# Computed replacements across a binder interface on a bacterial polysaccharide biosynthesis/export protein

The target is a polysaccharide biosynthesis/export protein from Bacteria.

Target sequence: MVVPPDGVISFPLVGDIDVNHMTVTELRETIKKKLSEYVPDAPVSVMLLAVNSLRAYVIGKVNKPGEFPIFMDTHVMKILAMAGGLNPFASKGNIIILRQEKGKTVQIPFDYGDVEDGENLEQNIVLKPGDVVVVP

Starting binder: SLEQVLLVHVKRAADKKKEIMEIVRDIFKDLGFVVLKQEENFIQLLNEESSIEVNINAVIIKDSEGEDDLYLRISITKLTEEEARERAREANQ

Here is the predicted structure of the unmutated complex.
Amino acid sequence: MVVPPDGVISFPLVGDIDVNHMTVTELRETIKKKLSEYVPDAPVSVMLLAVNSLRAYVIGKVNKPGEFPIFMDTHVMKILAMAGGLNPFASKGNIIILRQEKGKTVQIPFDYGDVEDGENLEQNIVLKPGDVVVVP
Amino acid sequence: SLEQVLLVHVKRAADKKKEIMEIVRDIFKDLGFVVLKQEENFIQLLNEESSIEVNINAVIIKDSEGEDDLYLRISITKLTEEEARERAREANQ
């Protein structure tokens, strides 16, 4: 890597794929707009996920939804704790981990109440990069 | 391959899954994508000229109030030209 004379280092953009003259960020807004027109009485959200190593996501009824760093031993209960825990309206028995497998999304059920009580602990799996924990 | 993901959440929309998937599919068709495969919860699209693959996965998750919410996971992946040709070839079999 060569440092330019002004000391600024430039890297190729890791990011916005150009989808026929539209960035993924712009596509996000287009999708939100068109779906909101179709279902104007229901909330629509479109979240852009950075699918890179060492990150997973928590969305829904947690105190701090968002993106979180993960490591080799980051389990579902740990990322939920990093997200500040479930809020009072969360469905403890209906948590789903969305995981990408060979081009398709698989759903991995997780019962928070069981694990919290020390039962069925095998479901407290280690997260993989790009996993999305949905707390409905 | 470079990948970006859009996660769509539409509350109380499980009964509109087909129509919502078709709206998203048609956005990509208007951008020049061709549908390679369509199943109840999965749509695969390709723009071979730009070597971009789009996969739409639908998931229904029941919330704490008993309502069924719709999630779409839309992956947008830049392929090599060789990979894109292979995807197009596989779809024609």

Every structure here was predicted, and every binding outcome was derived from scores of those predicted interfaces; nothing was measured.

## The residue 50 loop and the first strand

Ser50Asn, the first replacement in the starting design, which served as the first incumbent, gave no predicted change. Ser50 sits in a binder loop and had no steady contact with the target; Asn50 only brushed target Asn20. Elsewhere, binder Gln4 lost its hydrogen bond to the backbone of target Gly15, and Asp63 lost its contact with target Pro136. A larger polar side chain probably added little because it found no firm partner. The starting design remained the incumbent.

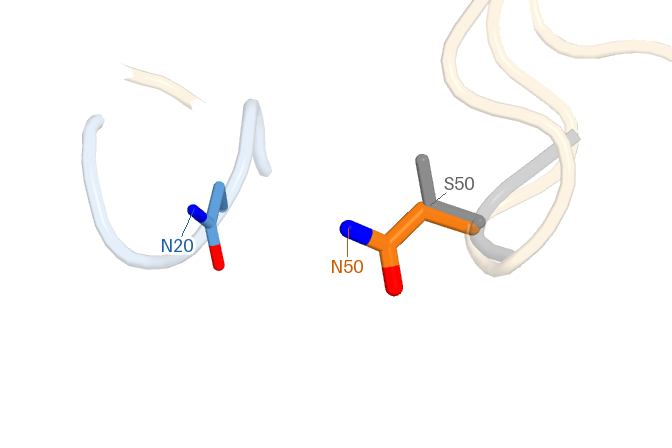
Close-up of Ser50Asn with target Asn20; the old side chain is gray, the new one orange and the target blue. The close-ups each come from a single predicted structure, whose polar contacts are dashed; the description keeps to bonds found in a majority of the models.

The variant combining Leu2Ile, Val8Pro and Arg12Gly was predicted to bind as strongly as the incumbent, which was kept. Ile2 still packed on target Ile17 and also reached Val14. In strand 1, Pro8 kept Val8's contact with target Val46, plausibly because both side chains are nonpolar. Gly12 has no side chain, so Arg12's hydrogen bond to the backbone of target Asp41 disappeared. Gln4 also lost part of its contact with the target, including its packing on Asp16.

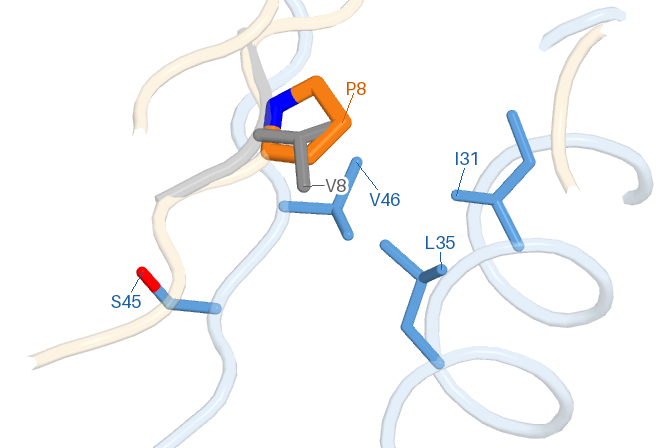
Close-up of Val8Pro with target Ile31, Leu35, Ser45 and Val46.

With Arg12Gly, Val34Thr and Glu48Leu, the binder was predicted to grip the target about as well as before, and the incumbent stayed in place. The bond from Arg12 to the Asp41 backbone was again lost. Neither position 34, in strand 2, nor position 48, in a loop, touched the target steadily before or after replacement. The Arg12 bond therefore appears to contribute little by itself, although three replacements were made together.

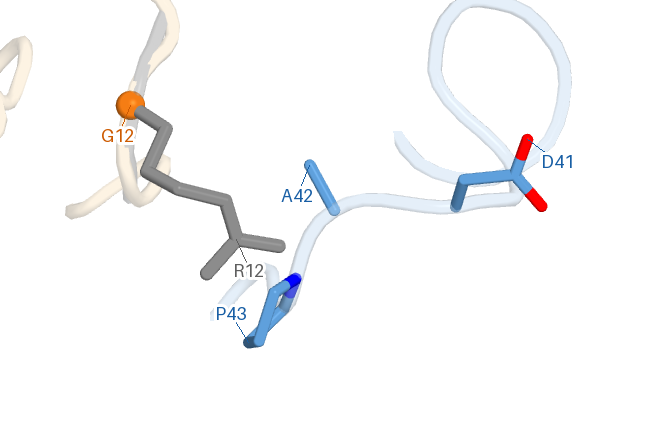
Close-up of Arg12Gly with target Asp41, Ala42 and Pro43.

His9Arg was assessed next, and the binder was predicted to perform like the incumbent, which did not change. Residue 9 lies in strand 1, where its backbone hydrogen-bonds to the backbone of target Ser45. Arg9 preserved that pairing, which does not depend on side-chain identity, and this may be why the swap was tolerated. Gln4 lost its bond to the Gly15 backbone.

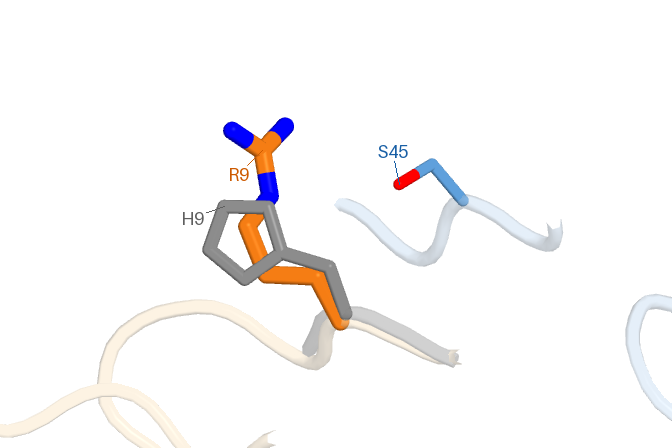
Close-up of His9Arg with target Ser45.

## The start of strand 1

Leu2Lys, Gln4Glu and Ile20Thr, tested together, produced no predicted change from the incumbent, which was retained. Lys2 made only slight contact with target Ile17, where Leu2 had packed. Gln4 had hydrogen-bonded to Asp16 and to the backbones of Gly15 and Ile17; Glu4 instead bonded to the Asp16 backbone while packing on Gly15, Ile17 and Val24. In helix 1, Thr20 kept target Leu35 but lost Tyr38. Glutamate, still polar, could keep a hydrogen bond here, which may have helped to offset the other losses.

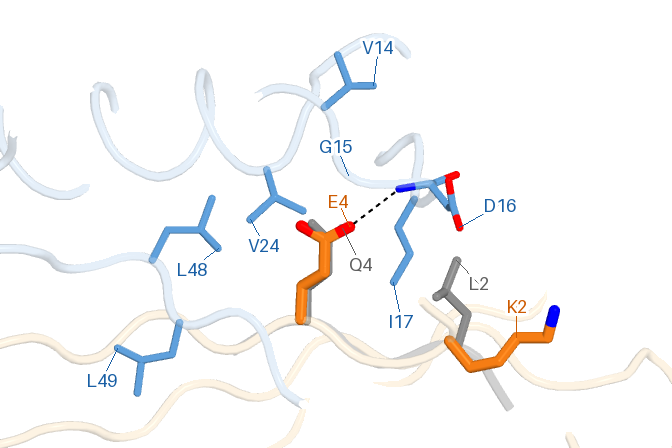
Close-up of Gln4Glu and Leu2Lys with target Val14, Gly15, Asp16, Ile17, Val24, Leu48 and Leu49.

The variant carrying Gln4Val, Val8Arg and Arg12Ile was predicted to bind less strongly than the incumbent, and was set aside. Val4 lost all of Gln4's hydrogen bonds and its packing on Asp16, Ile17 and Val24, leaving a faint contact with Leu49. Arg8 gave up Val46 for weak contact with Val44 and Ser45, while Ile12 packed on Val39. Neighboring Leu6 also lost Val24, Arg28 and Val46. The likely cost was lost polar bonding at position 4, a charge placed in a nonpolar patch at position 8, or both; the combination cannot separate them.

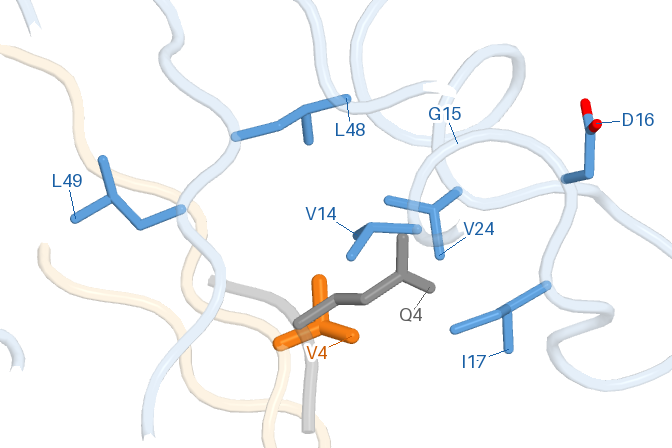
Close-up of Gln4Val with target Val14, Gly15, Asp16, Ile17, Val24, Leu48 and Leu49.

With Leu2Glu, the binder was predicted to grip the target about the same, so the incumbent stood. Glu2 still packed on target Ile17, as Leu2 had. Gln4 lost its hydrogen bonds to Asp16 and to the Gly15 backbone. The surviving Ile17 contact offers a modest explanation for the tolerance of a charged side chain.

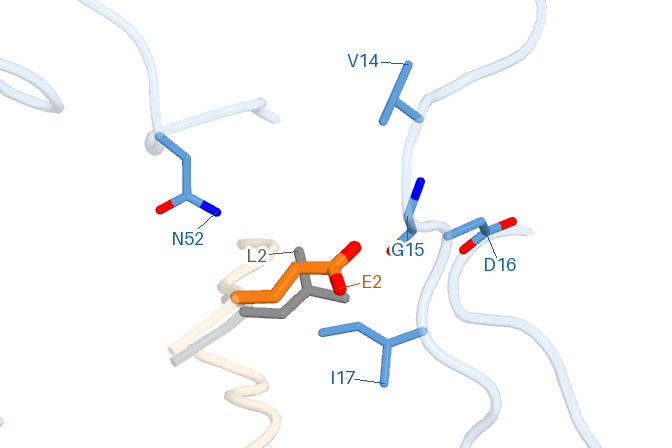
Close-up of Leu2Glu with target Val14, Gly15, Asp16, Ile17 and Asn52.

## Helix 1 and the neighboring strands

Glu3Phe, Ile23Val and Phe42His were assessed together; the binder was predicted to perform like the incumbent, which was kept. In strand 1, Phe3 packed on target Val51, which Glu3 had scarcely met. In helix 1, Val23 held both Leu35 and Tyr38, as expected of a slightly smaller nonpolar side chain. In strand 3, His42 weakened Phe42's packing on Lys104 to a light touch there and on Gly103. The individual effects remain unresolved.

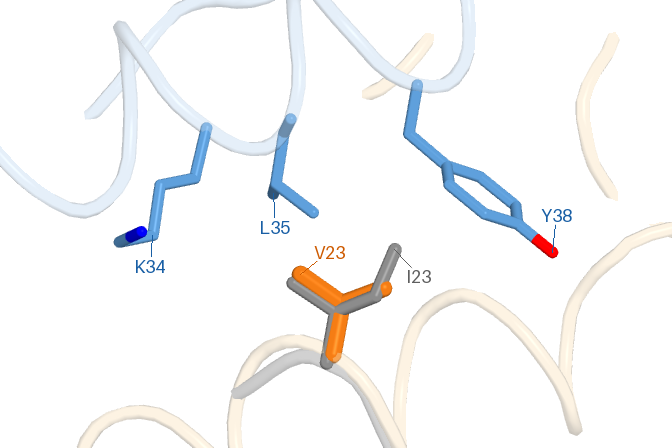
Close-up of Ile23Val with target Lys34, Leu35 and Tyr38.

Ile27Lys gave no predicted change, and the incumbent was unaltered. Ile27, in helix 1, had packed on target Thr30, Ile31 and Lys34. Lys27 kept Thr30 and Lys34 and exchanged Ile31 for Leu27. The long carbon chain of lysine probably preserved much of the packing, despite bringing a positive charge toward Lys34.

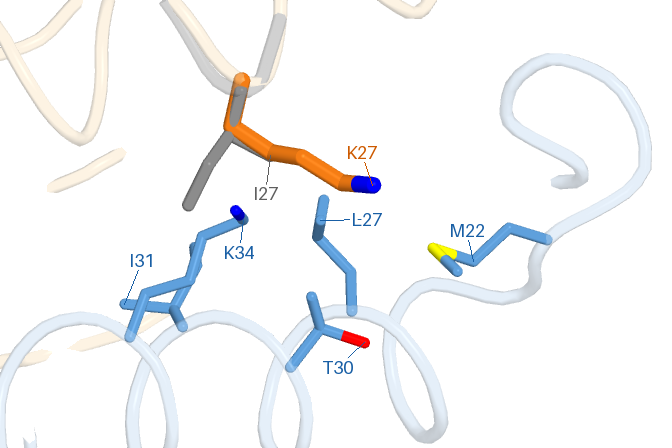
Close-up of Ile27Lys with target Met22, Leu27, Thr30, Ile31 and Lys34.

The variant with Glu19Asp, Asp63Ala and Ile76Val was predicted to bind as strongly as the incumbent, which was again retained. Asp19, in helix 1, kept its contact with target Tyr38 and added a hydrogen bond to it. Ala63, in a loop, lost Asp63's contact with Pro136. Val76, in strand 5, still packed on Ile17 and Val24, consistent with its similar nonpolar character. Other contacts shifted in both directions, so no single replacement can be assigned an effect.

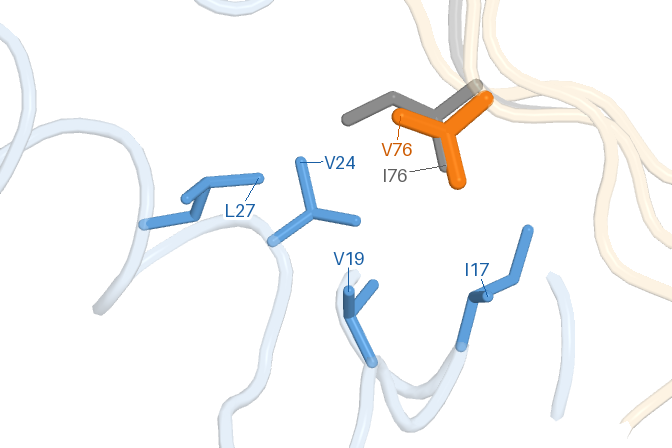
Close-up of Ile76Val with target Ile17, Val19, Val24 and Leu27.

With Leu2Trp, Ile74Thr and Lys78Met, the binder was predicted to grip the target about equally well, leaving the incumbent unchanged. Trp2 moved from target Ile17 to Phe11, a plausible partner for another aromatic side chain. In strand 5, Thr74 lost a faint contact with Ile31, and Met78 kept only Lys78's light touch on Ile17. Ile76 also lost its packing on Ile17.

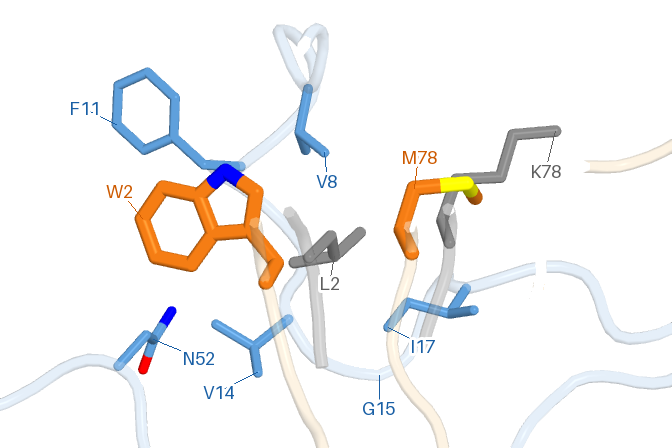
Close-up of Leu2Trp and Lys78Met with target Val8, Phe11, Val14, Gly15, Ile17 and Asn52.

## The residue 62–63 loop and strand 5

Ser50Asn, Lys62Pro and Asp63Gly were assessed as a set; the binder was predicted to outperform the incumbent, and all three replacements were carried forward. Asn50 again only grazed target Asn20. Pro62 lost Lys62's slight contacts with Asn94 and Pro136, and Gly63 lost Asp63's packing on Pro136. Ile61 also lost its contact with Val134. These contacts do not explain the gain. Ser50Asn alone had brought no change, so the benefit may involve position 62, position 63 or the combination.

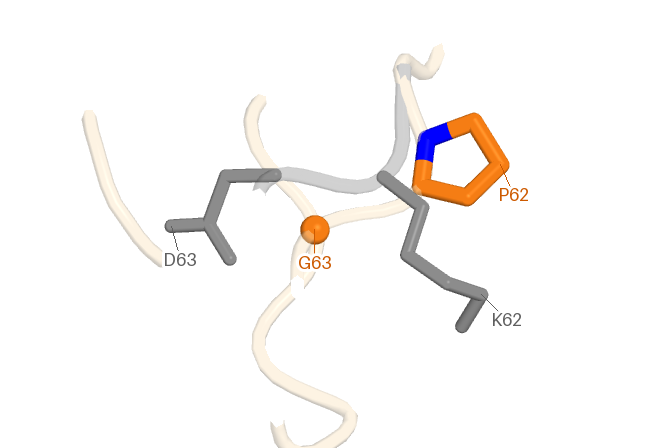
Close-up of Asp63Gly and Lys62Pro, with the old binder laid onto the new pose and no target residue close enough to be drawn.

Arg73Ala, made in that new incumbent, gave a predicted improvement and became the incumbent in turn. Arg73, in strand 5, had touched target Gln100 and Thr105 in the starting design, but had no steady contact in the incumbent just replaced. Ala73 packed on Thr105. Elsewhere, Val5 gained Gln100, Asn55 gained Gly103 and Ile61 regained Val134. A small, uncharged side chain probably fits this surface better than a long, charged one.

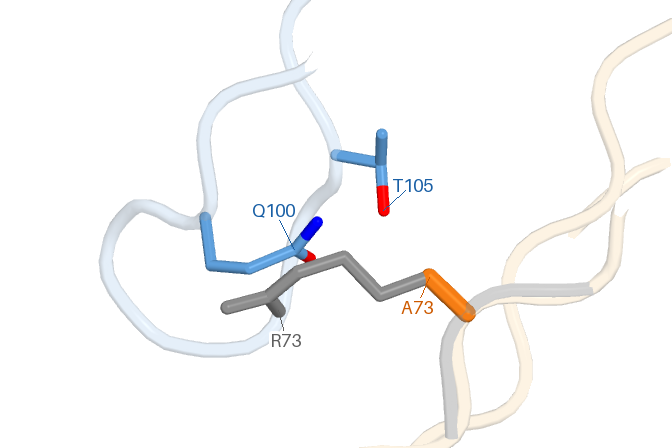
Close-up of Arg73Ala, with the old binder laid onto the new pose and target Gln100 and Thr105 drawn.

## Strand 1 and helix 1 in the later variants

The Leu7Ala variant was predicted to bind as strongly as the incumbent, which was retained. In strand 1, the backbone pairing between residue 7 and target Met47 survived. Ala7 kept Leu49, lost Val132 and packed on Met47. Tyr71 exchanged Ile59 and Val134 for Leu98, and Ile61 lost Pro136. The intact backbone pairing may have cushioned the loss of side-chain bulk.

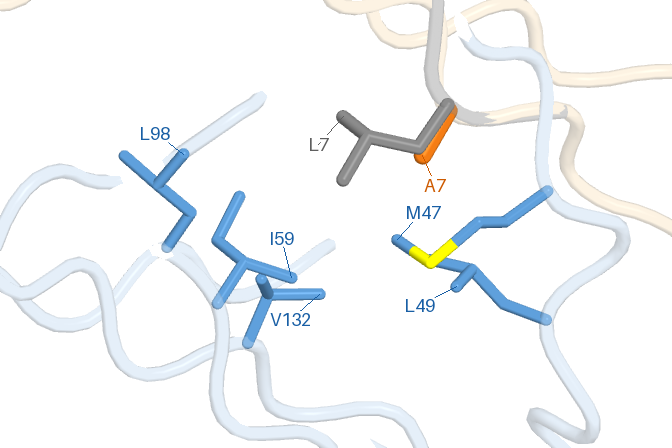
Close-up of Leu7Ala with target Met47, Leu49, Ile59, Leu98 and Val132.

With Phe28Leu, the binder was predicted to grip the target about the same, and the incumbent stayed. Phe28, in helix 1, had packed on target Leu27; the smaller Leu28 touched Leu27 and Val19 only lightly. Asn50 gained a hydrogen bond to Asn20, Leu31 gained Met22, and Val24 traded Leu35 for Ile31. These gains may have balanced the weaker packing at position 28.

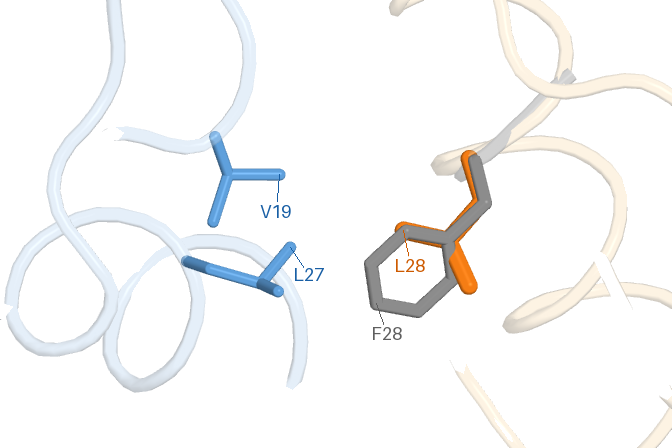
Close-up of Phe28Leu with target Val19 and Leu27.

Ile27Asp, Ile76Leu and Lys78Val were assessed together, and the binder was predicted to perform like the incumbent, which remained in place. Asp27 lost target Ile31 but formed a salt bridge with Lys34, a natural pairing of opposite charges. In strand 5, Leu76 had only light contacts where Ile76 had packed on Ile17 and Val24, whereas Val78 packed on Ile17. Their separate contributions remain unknown.

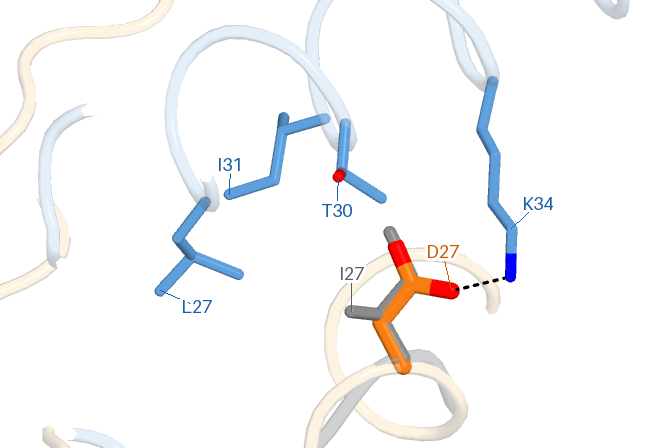
Close-up of Ile27Asp with target Leu27, Thr30, Ile31 and Lys34.

The overall best was the variant carrying Ser50Asn, Lys62Pro, Asp63Gly and Arg73Ala, predicted to bind far better than the starting design.

Final binder: SLEQVLLVHVKRAADKKKEIMEIVRDIFKDLGFVVLKQEENFIQLLNEENSIEVNINAVIIPGSEGEDDLYLAISITKLTEEEARERAREANQ

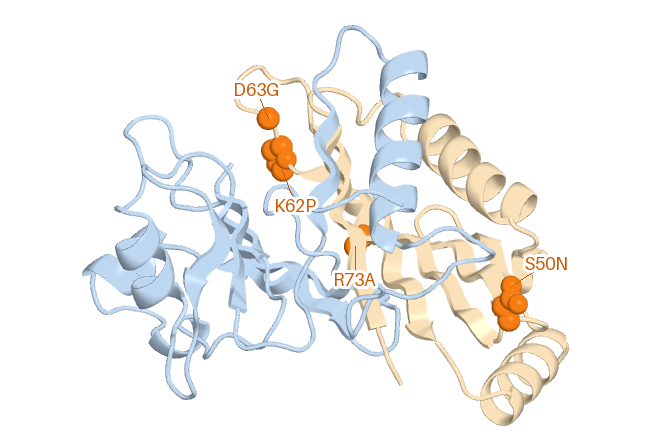
The whole final complex, with the target pale blue, the binder pale orange and the side chains that differ from the start shown as orange spheres.

## What this target wants from a binder

The predictions favor a first strand that pairs through its backbone with target residues 43 to 49, using binder positions 5, 7, 9 and 11. The side chain at 9 could change to arginine, and alanine was tolerated at 7. Position 8 is best kept nonpolar against Val46, and position 4 polar near Asp16 and Ile17; the only predicted loss broke both patterns, alongside a change at 12, so the blame remains shared. Position 2 accepted varied side chains.

Helix 1 should offer mainly nonpolar residues at 20, 23, 24 and 28 to target Leu27, Leu35 and Tyr38, though threonine at 20 was tolerated in company. Position 27 is more permissive, accepting lysine and, in company, aspartate beside Lys34.

On the other strands, Asn57 bonds to the backbones of Gly103 and Thr105, while Val59, Ile61 and Tyr71 cover a largely nonpolar surface; none of these four was replaced. Position 76 suits a nonpolar side chain. At 73, the predictions favor small, uncharged alanine over arginine, the clearest single-residue lesson. Proline at 62 and glycine at 63 are worth keeping together with Asn50, since their separate effects are unknown.